The target is ribose 5-phosphate isomerase B from bacteria, and the binder is a nanobody, numbered here sequentially from its first residue.

Target sequence: MKIALGSDHGGFALKEHLRDFIRKEFGYDVVDFGTHSTEAVDYPDFAFLVAAAVAEGQCQLGIMIDGAGLGSSMVANKLPGIRAAVCNDLFAARNSRAHNQANVLTLGARIIGDMLAEEIVRVFLSTPFETRHQKRIDKILRLEQEIYGFGRA

Starting binder sequence: QVQLVESGGGPVEAGGSLRLSCAASGRIRLRTAIAWFRQAPGKEREFLSVLLVRISLTSIADSVKGRFTMSRDPAKITVYLQMNGLKPEDTAVYYCAAYVAQGDLDSVSPDQFKDWGQGTQVTVSS

The predicted pose of the binder on its target:
Amino acid sequence: MKIALGSDHGGFALKEHLRDFIRKEFGYDVVDFGTHSTEAVDYPDFAFLVAAAVAEGQCQLGIMIDGAGLGSSMVANKLPGIRAAVCNDLFAARNSRAHNQANVLTLGARIIGDMLAEEIVRVFLSTPFETRHQKRIDKILRLEQEIYGFGRA
Amino acid sequence: QVQLVESGGGPVEAGGSLRLSCAASGRIRLRTAIAWFRQAPGKEREFLSVLLVRISLTSIADSVKGRFTMSRDPAKITVYLQMNGLKPEDTAVYYCAAYVAQGDLDSVSPDQFKDWGQGTQVTVSS
Repeated sequence: MKIALGSDHGGFALKEHLRDFIRKEFGYDVVDFGTHSTEAVDYPDFAFLVAAAVAEGQCQLGIMIDGAGLGSSMVANKLPGIRAAVCNDLFAARNSRAHNQANVLTLGARIIGDMLAEEIVRVFLSTPFETRHQKRIDKILRLEQEIYGFGRA
Repeated sequence: QVQLVESGGGPVEAGGSLRLSCAASGRIRLRTAIAWFRQAPGKEREFLSVLLVRISLTSIADSVKGRFTMSRDPAKITVYLQMNGLKPEDTAVYYCAAYVAQGDLDSVSPDQFKDWGQGTQVTVSS
């Protein structure tokens, strides 16, 4: 499984930690889109790269870290086929997968520490979707197709 | 497949400026990126800059940082290379090329690029 990973400068340290955690604990291939230092950058650029890698099928899931996770989730949700969830707690992380079939997780480095972030990522990566919710996911996809016209040839 | 046409090259005096254009057409995907390379006589192609078309995210080579900038026309799929403070060693054929980014923009090699323009000559006189 390939995981897209990214952050802005505020999420850089947590991104580095989670990259190593995911590789060690799951043995997954992690594609790191940056940022690569604490030098100031704009979170929408990195959220776009993470979400685009998922939307285009290079990666199965994405994880993006900024200050609160909110702006990155907004950006990711602009891309077709993306269901991004802000998850700064374990209930949100489980629910985002089990009920919403989220494919991009966003995290707030100013909200959570390393150990909670590990547990959130563990829950996100290991919680299966419950198929009884498929009808609602189909409505999200249908709405997207109507607005963006992806089904029109 | 992206079709690419460079323009804006020519002779220029040392210290002068030029703006190169790369007109792109064809299939532009979410992660389509366009880069500028140059090739001086007897040298290998040198990476200069890359731009992720959809969001105008750029990366530029350290060797030209501060003198060259990359941008795009928001109304068209045209990217630009603005070259200031030109020197005789900037004399080269300048190429634009396109690929679909599979990682960050910090590490880019010519082998990643599938679509290339024909090139435009820049000649800087002393």

The structures, contacts and binding effects described here are all computed predictions; none has been measured.

## Trial 1: L30S + D104P

The starting design is the first current lead. This variant changes one residue in CDR1, the first binding loop, and one in CDR3, the third. The binder's L30 lies against the target's F48, A52 and E56, and its backbone hydrogen-bonds to E56. D104 sits against the target's F33 and H36 and hydrogen-bonds to H36.

The pair is predicted to be strongly deleterious, so the starting design remains the lead. The model does not settle on a reliable arrangement for this variant, so there are no new contacts to compare. Serine is smaller and more polar than leucine, which probably suits F48 less well, but the share of each replacement is unknown.

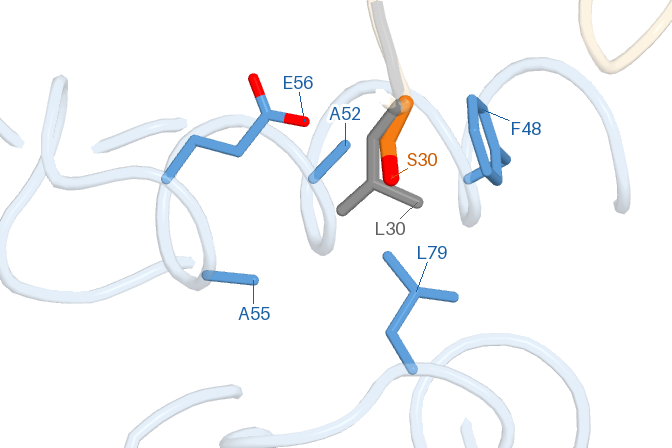
L30S, with the old side chain in gray, the new one in orange and target residues F48, A52, A55, E56 and L79 in blue. These views use one predicted model apiece and draw its polar contacts as dashes; the discussion ignores those that don't recur across predictions.

## Trial 2: L52T + D104E

L52, in CDR2 (the second binding loop), rests on the target's F48 and L49. D104 again starts with its contacts to F33 and H36, including the hydrogen bond to H36.

This variant ranks lower than the current lead, which stays in place. T52 makes only light contact with L49. E104 still sits against H36 but no longer hydrogen-bonds to it; instead, its backbone pairs with the backbone of D32. Elsewhere, L57 gains contact with F46, while R29 loses its salt bridge with E56. Threonine's added polarity is a plausible handicap beside F48 and L49, though the two replacements cannot be separated.

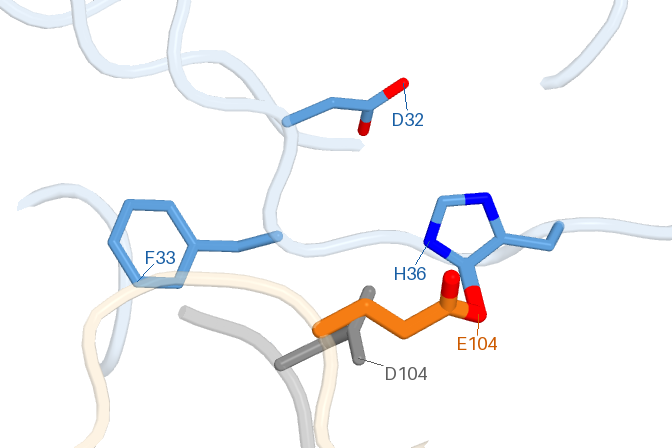
D104E in CDR3, shown with target residues D32, F33 and H36.

## Trial 3: L52V

Here L52 is replaced alone. As before, the leucine covers F48 and L49 on the target.

Predicted binding is improved, and the L52V variant becomes the current lead. The contacts do not explain why: V52 touches L49 only lightly, its contact with F48 is gone, and D104 no longer rests on F33. What can be said is that valine keeps the position hydrophobic with a slightly smaller side chain. Because this is a single replacement, the predicted gain belongs to it.

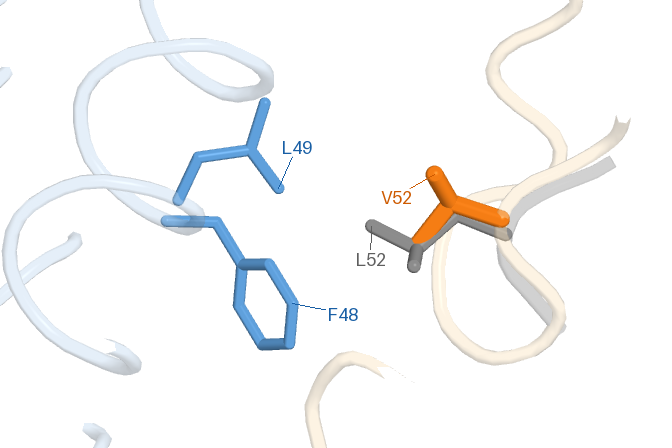
L52V in CDR2, shown with target residues F48 and L49.

## Trial 4: L30I + I55G

L30 contacts F48, A52 and E56 and holds E56 through a backbone hydrogen bond. I55, in CDR2, sits against the target's D45 and F48.

The variant is expected to reduce affinity by a large margin, and L52V remains the lead. I30 keeps F48, E56 and the backbone hydrogen bond but loses A52. G55 has no lasting contact with the target, while R31 gains some contact with E56. Glycine has no side chain with which to cover F48, a likely part of the loss. How much L30I adds to it is unclear.

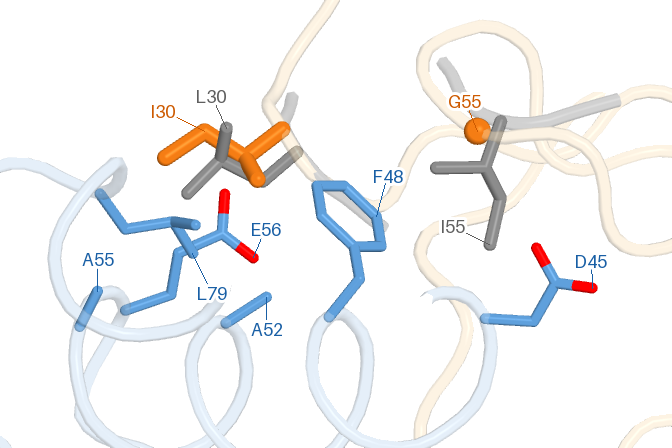
L30I and I55G, shown with target residues D45, F48, A52, A55, E56 and L79.

## Trial 5: R31Y + L57Y + G103L + D104H

Four residues change together. R31, in CDR1, lies over A52, A53 and Q58, forms a salt bridge with E56 and hydrogen-bonds to Q58. L57, in CDR2, sits against D45. In CDR3, G103 lightly touches V31, D32 and F33, while D104 rests on H36.

The combination is predicted to be strongly deleterious, and the lead does not change. The modelled complex is too uncertain to show where the new side chains go. With four replacements and no reliable contacts, the loss cannot be traced to any one of them.

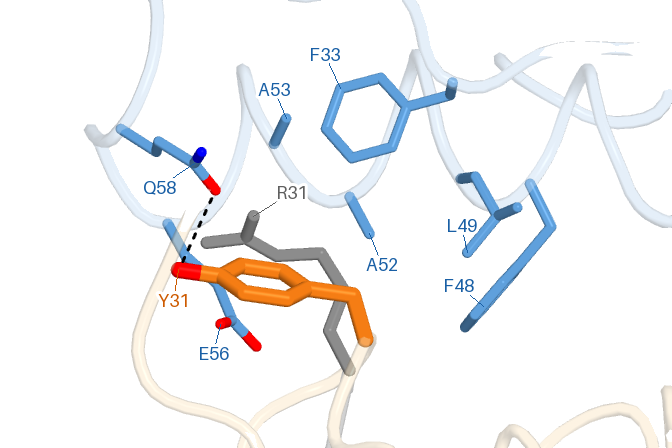
R31Y in CDR1, shown with target residues F33, F48, L49, A52, A53, E56 and Q58.

## Trial 6: R29N + G103F

R29, in CDR1, forms a salt bridge with the target's E56. G103 makes its light contacts with V31, D32 and F33.

This variant ranks far lower than the current lead, which is kept. N29 only grazes E56, and F103 has just a slight contact with F33 despite its much larger side chain. Asparagine carries no charge, so it cannot replace arginine's salt bridge with the acidic E56. That probably contributes, although G103F may be costly too.

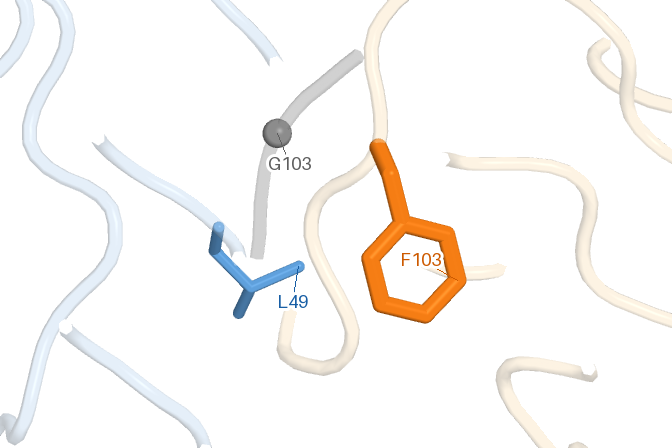
G103F near target residue L49, with the old binder laid onto the new pose.

## Trial 7: R54K + A101L

R54, in CDR2, lies against the target's F48. A101, in CDR3, has slight contacts with F33 and Q58.

The pair is predicted to be beneficial and becomes the current lead. K54 keeps the contact with F48, and the positive charge is retained as well. L101 now sits firmly against L49. A larger hydrophobic side chain meeting another hydrophobic one is a reasonable explanation for the gain, but the trial does not isolate A101L from R54K.

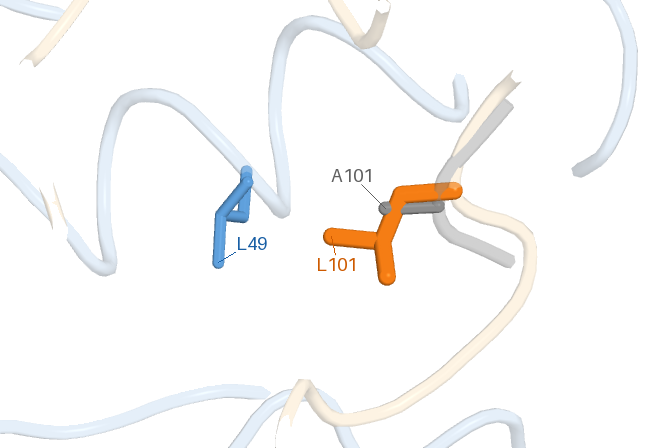
A101L in CDR3, shown with target residue L49.

## Trial 8: D106N + S107F + S109K + P110E

These four replacements fall close together in CDR3. D106 just brushes the target's H36; S107, S109 and P110 have no lasting contact with the target.

Predicted binding is improved, so all four are carried forward in the new current lead. N106 now sits against H36 and hydrogen-bonds to it, whereas F107, K109 and E110 still make no steady contact. Q102 gains a hydrogen bond to Q58, and D104 loses its contact with H36. The new polar interaction of N106 is the most visible candidate for the gain, but the other three replacements could also matter.

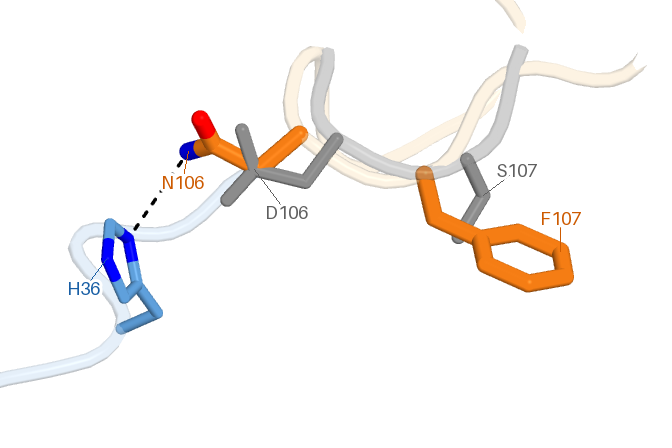
D106N and S107F in CDR3, shown with target residue H36.

## Trial 9: L57T + V100I

L57 rests against D45 on the target. V100, in CDR3, only skims E56.

The variant is predicted to be deleterious, and the current lead stands. T57 forms a hydrogen bond to D45, while I100 has no steady contact. The new hydrogen bond evidently does not secure a better prediction. Threonine gives up some of leucine's hydrophobic bulk, which may cost more than the bond returns, but V100I clouds the comparison.

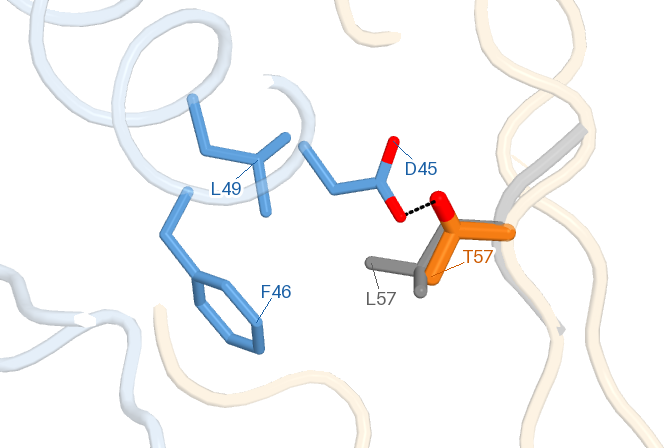
L57T in CDR2, shown with target residues D45, F46 and L49.

## Trial 10: K54Y + L101F

Both positions changed in Trial 7 change again. K54 lies against F48, and L101 against L49.

The pair is expected to hurt binding badly, and the lead is unchanged. This happens even though Y54 still rests on F48 and F101 contacts both F33 and L49. The one recorded loss is the hydrogen bond from N106 to H36. The contacts at the two edited positions therefore do not account for the drop, and a bigger aromatic side chain is no guarantee of a better fit.

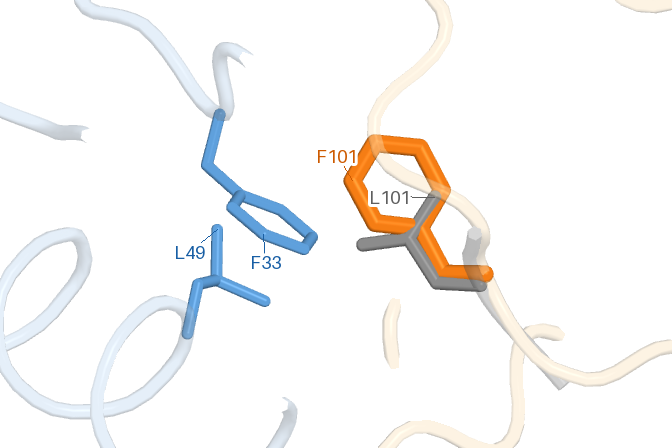
L101F in CDR3, shown with target residues F33 and L49.

## Trial 11: R29G + L57R

R29 holds its salt bridge with E56, and L57 its contact with D45.

This variant ranks far lower, leaving the current lead in place. G29 touches E56 only faintly. R57 lies against D45 and F46, so it reaches more of the target than the leucine does. Glycine cannot supply the positive charge that pairs with E56, and this probably contributes to the loss. The extra contacts of R57 do not rescue the pair, though its own effect remains unresolved.

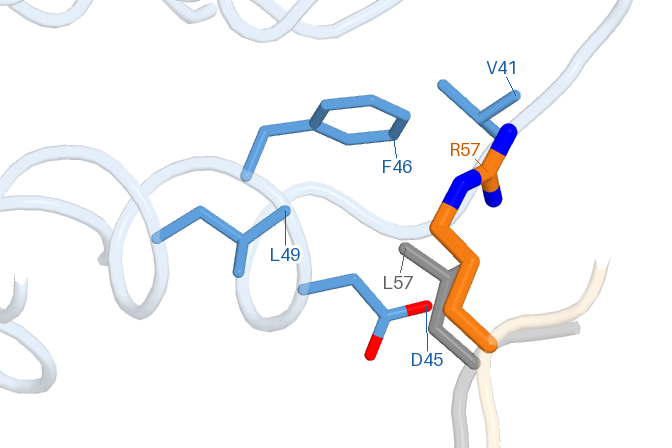
L57R in CDR2, shown with target residues V41, D45, F46 and L49.

## Trial 12: G103I

G103 is now tested alone. It has light contacts with V31, D32 and F33.

Predicted binding is reduced, and G103 is retained. I103 touches the same three residues just as lightly. Nearby, D104 gains contact with H36 and a hydrogen bond to it, while N106 loses its own hydrogen bond to H36. The added hydrophobic bulk wins no firmer contact, so there is little to offset any disturbance it causes in the loop. Here the reduction can be assigned to the single replacement.

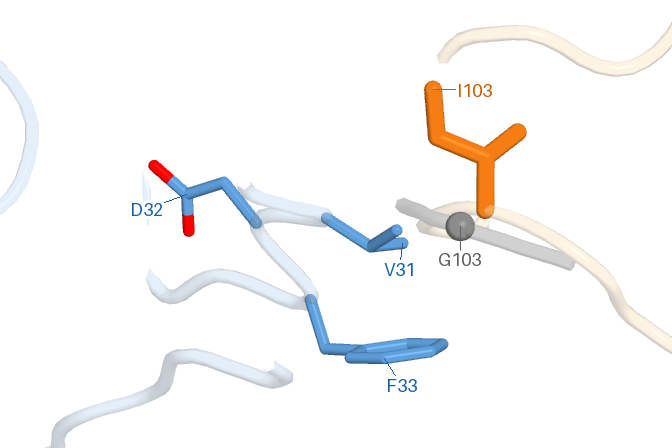
G103I in CDR3, shown with target residues V31, D32 and F33.

## Trial 13: R31L + I55T

R31 contacts A52 and A53, forms a salt bridge with E56 and hydrogen-bonds to Q58. I55 covers D45, F48 and L49.

The variant is predicted to be strongly deleterious, and the current lead remains. Its pose is too uncertain for the new contacts to be read. Threonine is more polar than isoleucine and so probably a poorer partner for F48 and L49, but the result does not reveal whether R31L helps or harms.

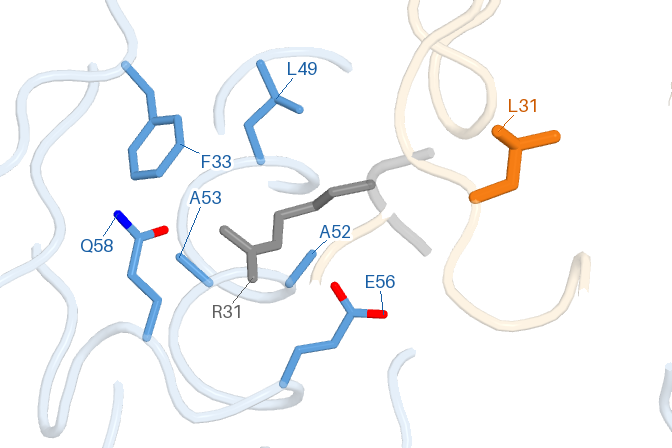
R31L, with the variant laid onto the earlier design's pose and target residues F33, L49, A52, A53, E56 and Q58 shown.

## Trial 14: L30S + G103N

L30S returns with a different partner. L30 contacts F48, A52 and E56, with its backbone hydrogen bond to E56; G103 keeps its light contacts with V31, D32 and F33.

Affinity is expected to fall sharply, and the lead holds. S30 stays against F48, keeps the backbone hydrogen bond and adds another hydrogen bond to E56, but loses A52. N103 only grazes D32 and F33. D104 gains contact with H36. Elsewhere, the salt bridge from R29 to E56, the backbone hydrogen bond from Q102 to Q58 and the hydrogen bond from N106 to H36 all disappear. Serine's small, polar side chain probably replaces leucine's hydrophobic cover poorly, even with an added hydrogen bond.

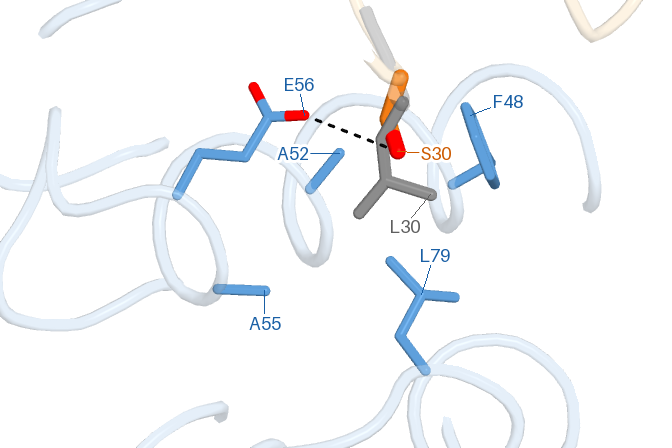
L30S in CDR1, shown with target residues F48, A52, A55, E56 and L79.

## Trial 15: G103W + D104I

Two neighbors in CDR3 change. G103 lightly touches V31, D32 and F33, and D104 has slight contacts with D32, F33, G34 and H36.

The pair ranks far lower than the current lead, which is retained. W103 touches the same residues no more firmly than glycine does. I104 packs more closely against F33, G34 and H36, yet N106 loses its hydrogen bond to H36. Isoleucine lacks aspartate's negative charge, which may matter in this polar surrounding, but the effects of the two replacements are entangled.

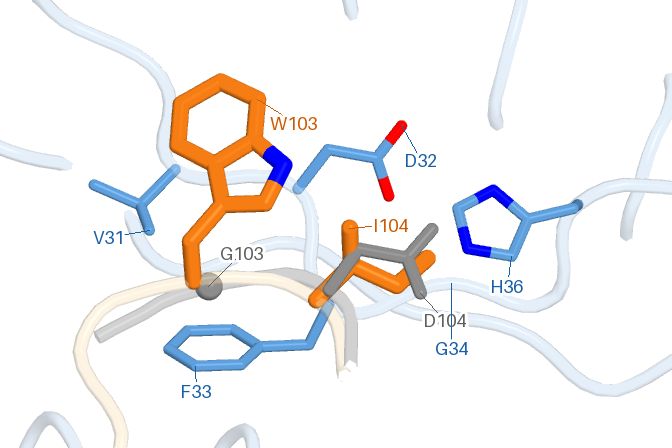
G103W and D104I, shown with target residues V31, D32, F33, G34 and H36.

## Trial 16: R31L + A33V

R31 has its contacts with A52 and A53, its salt bridge with E56 and its hydrogen bond to Q58. A33, also in CDR1, has no steady contact with the target.

The variant is predicted to be beneficial and becomes the current lead. L31 now rests on F33, L49, A52 and A53, while V33 still makes no steady contact. L101 gains F33 and a backbone hydrogen bond to Q58; I55 loses L49, and Q102 loses both of its hydrogen bonds to Q58. Leucine's hydrophobic match to its new neighbors plausibly outweighs the lost charge pairing, although A33V could contribute. Since R31L is compatible with a gain here, I55T becomes the likelier source of the loss in Trial 13.

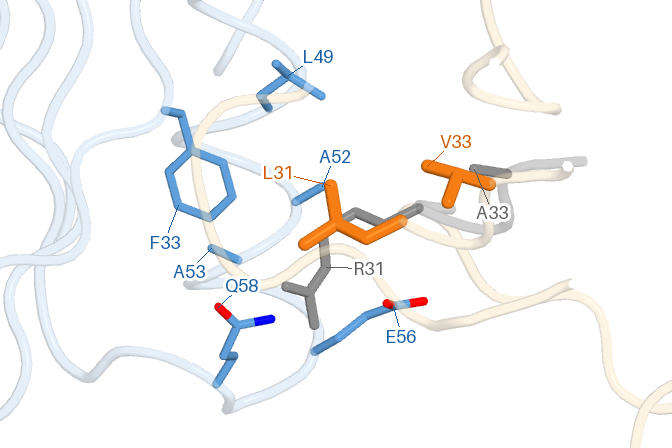
R31L and A33V, shown with target residues F33, L49, A52, A53, E56 and Q58.

## Trial 17: L31I + D104N

L31 covers F33, L49, A52 and A53. D104 sits against F33, and its backbone pairs with that of D32.

This variant is predicted to be strongly deleterious, so the lead is unchanged. No dependable pose emerges to show the new contacts. Isoleucine is as hydrophobic as leucine and similar in size, so those properties alone do not explain the drop. Asparagine removes the charge of D104, a possible factor that this pair cannot isolate.

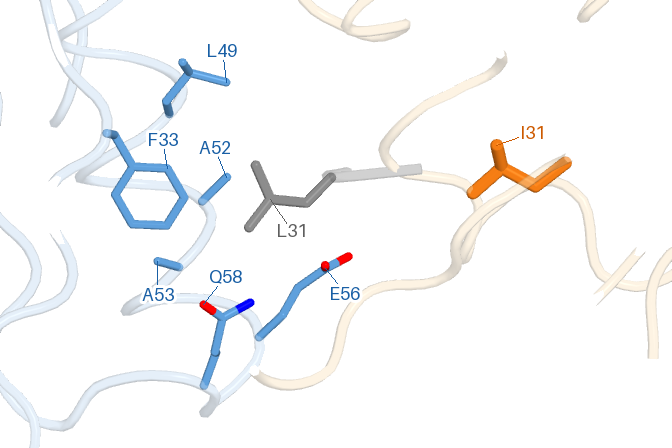
L31I, with the variant laid onto the earlier design's pose and target residues F33, L49, A52, A53, E56 and Q58 shown.

## Trial 18: I55S + G103L

I55 sits against D45 and F48, and G103 lightly touches V31, D32 and F33.

The pair is expected to reduce affinity greatly and is not carried forward. S55 keeps F48 but loses D45. L103 makes the same slight contacts as glycine, and L101 loses L49. Serine offers less hydrophobic surface than isoleucine, a likely handicap beside F48, though G103L may share the blame.

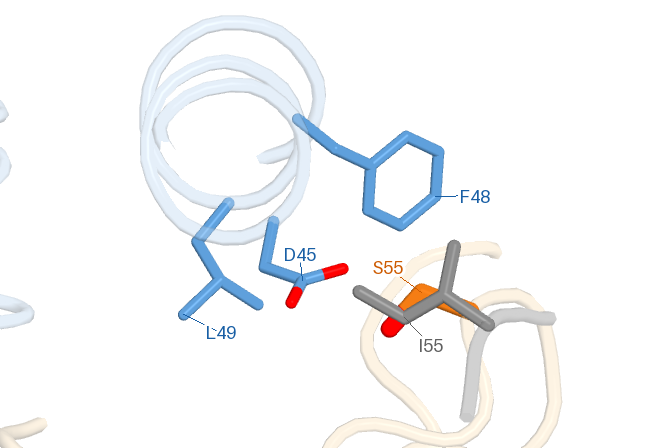
I55S in CDR2, shown with target residues D45, F48 and L49.

## The final design

The best design overall is the lead from Trial 16. It combines R31L, A33V, L52V, R54K, A101L, D106N, S107F, S109K and P110E, and it is predicted to rank far above the starting design, with a confidently modelled interface.

Final binder sequence: QVQLVESGGGPVEAGGSLRLSCAASGRIRLLTVIAWFRQAPGKEREFLSVLVVKISLTSIADSVKGRFTMSRDPAKITVYLQMNGLKPEDTAVYYCAAYVLQGDLNFVKEDQFKDWGQGTQVTVSS

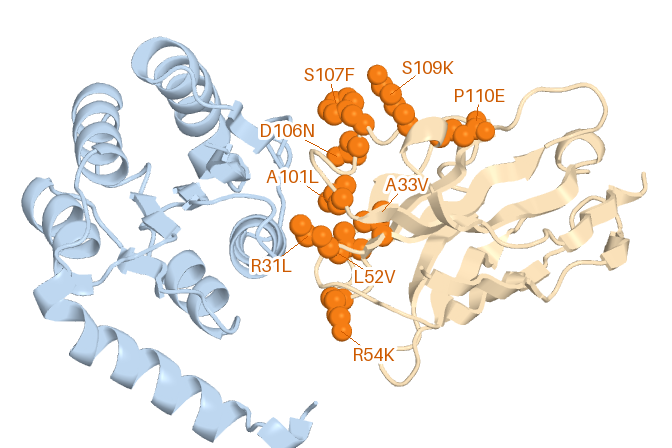
The whole final complex, with the target in pale blue, the binder in pale orange and the side chains that differ from the start as orange spheres.

## What this target wants from a binder

The predictions favor a hydrophobic core with a few well-placed polar contacts around it. The core meets the target's F33, F48, L49, A52 and A53. On the binder, positions 30, 31 and 101 favor leucine, position 52 valine and position 55 isoleucine. Only L52V is tested alone. At position 55, glycine, threonine and serine all appear in variants with large predicted losses, as does serine at position 30 twice. Shape seems to matter as well as hydrophobicity: L31I and L101F also appear in strongly disfavored pairs.

At the edge, R29 is best kept for its salt bridge with E56; both variants that remove its charge fall sharply, though each carries a second replacement. Position 54 accepts arginine or lysine against F48, while tyrosine appears only in a losing pair. L57, beside D45, is also best left alone, since tyrosine, threonine and arginine all occur in losing variants.

In CDR3, G103 favors staying glycine. Isoleucine is worse on its own, and larger side chains there never gain firm contact where a pose can be read. D104 is best retained, as none of its five replacements appears in an improved variant, and N106 offers a useful polar contact with H36. The roles of positions 33, 107, 109 and 110 remain open, because their replacements arrive alongside others and make no steady contact.

The broader lesson is to avoid small or polar replacements in the hydrophobic core, and not to assume that more contacts, or an extra hydrogen bond, will mean better predicted binding.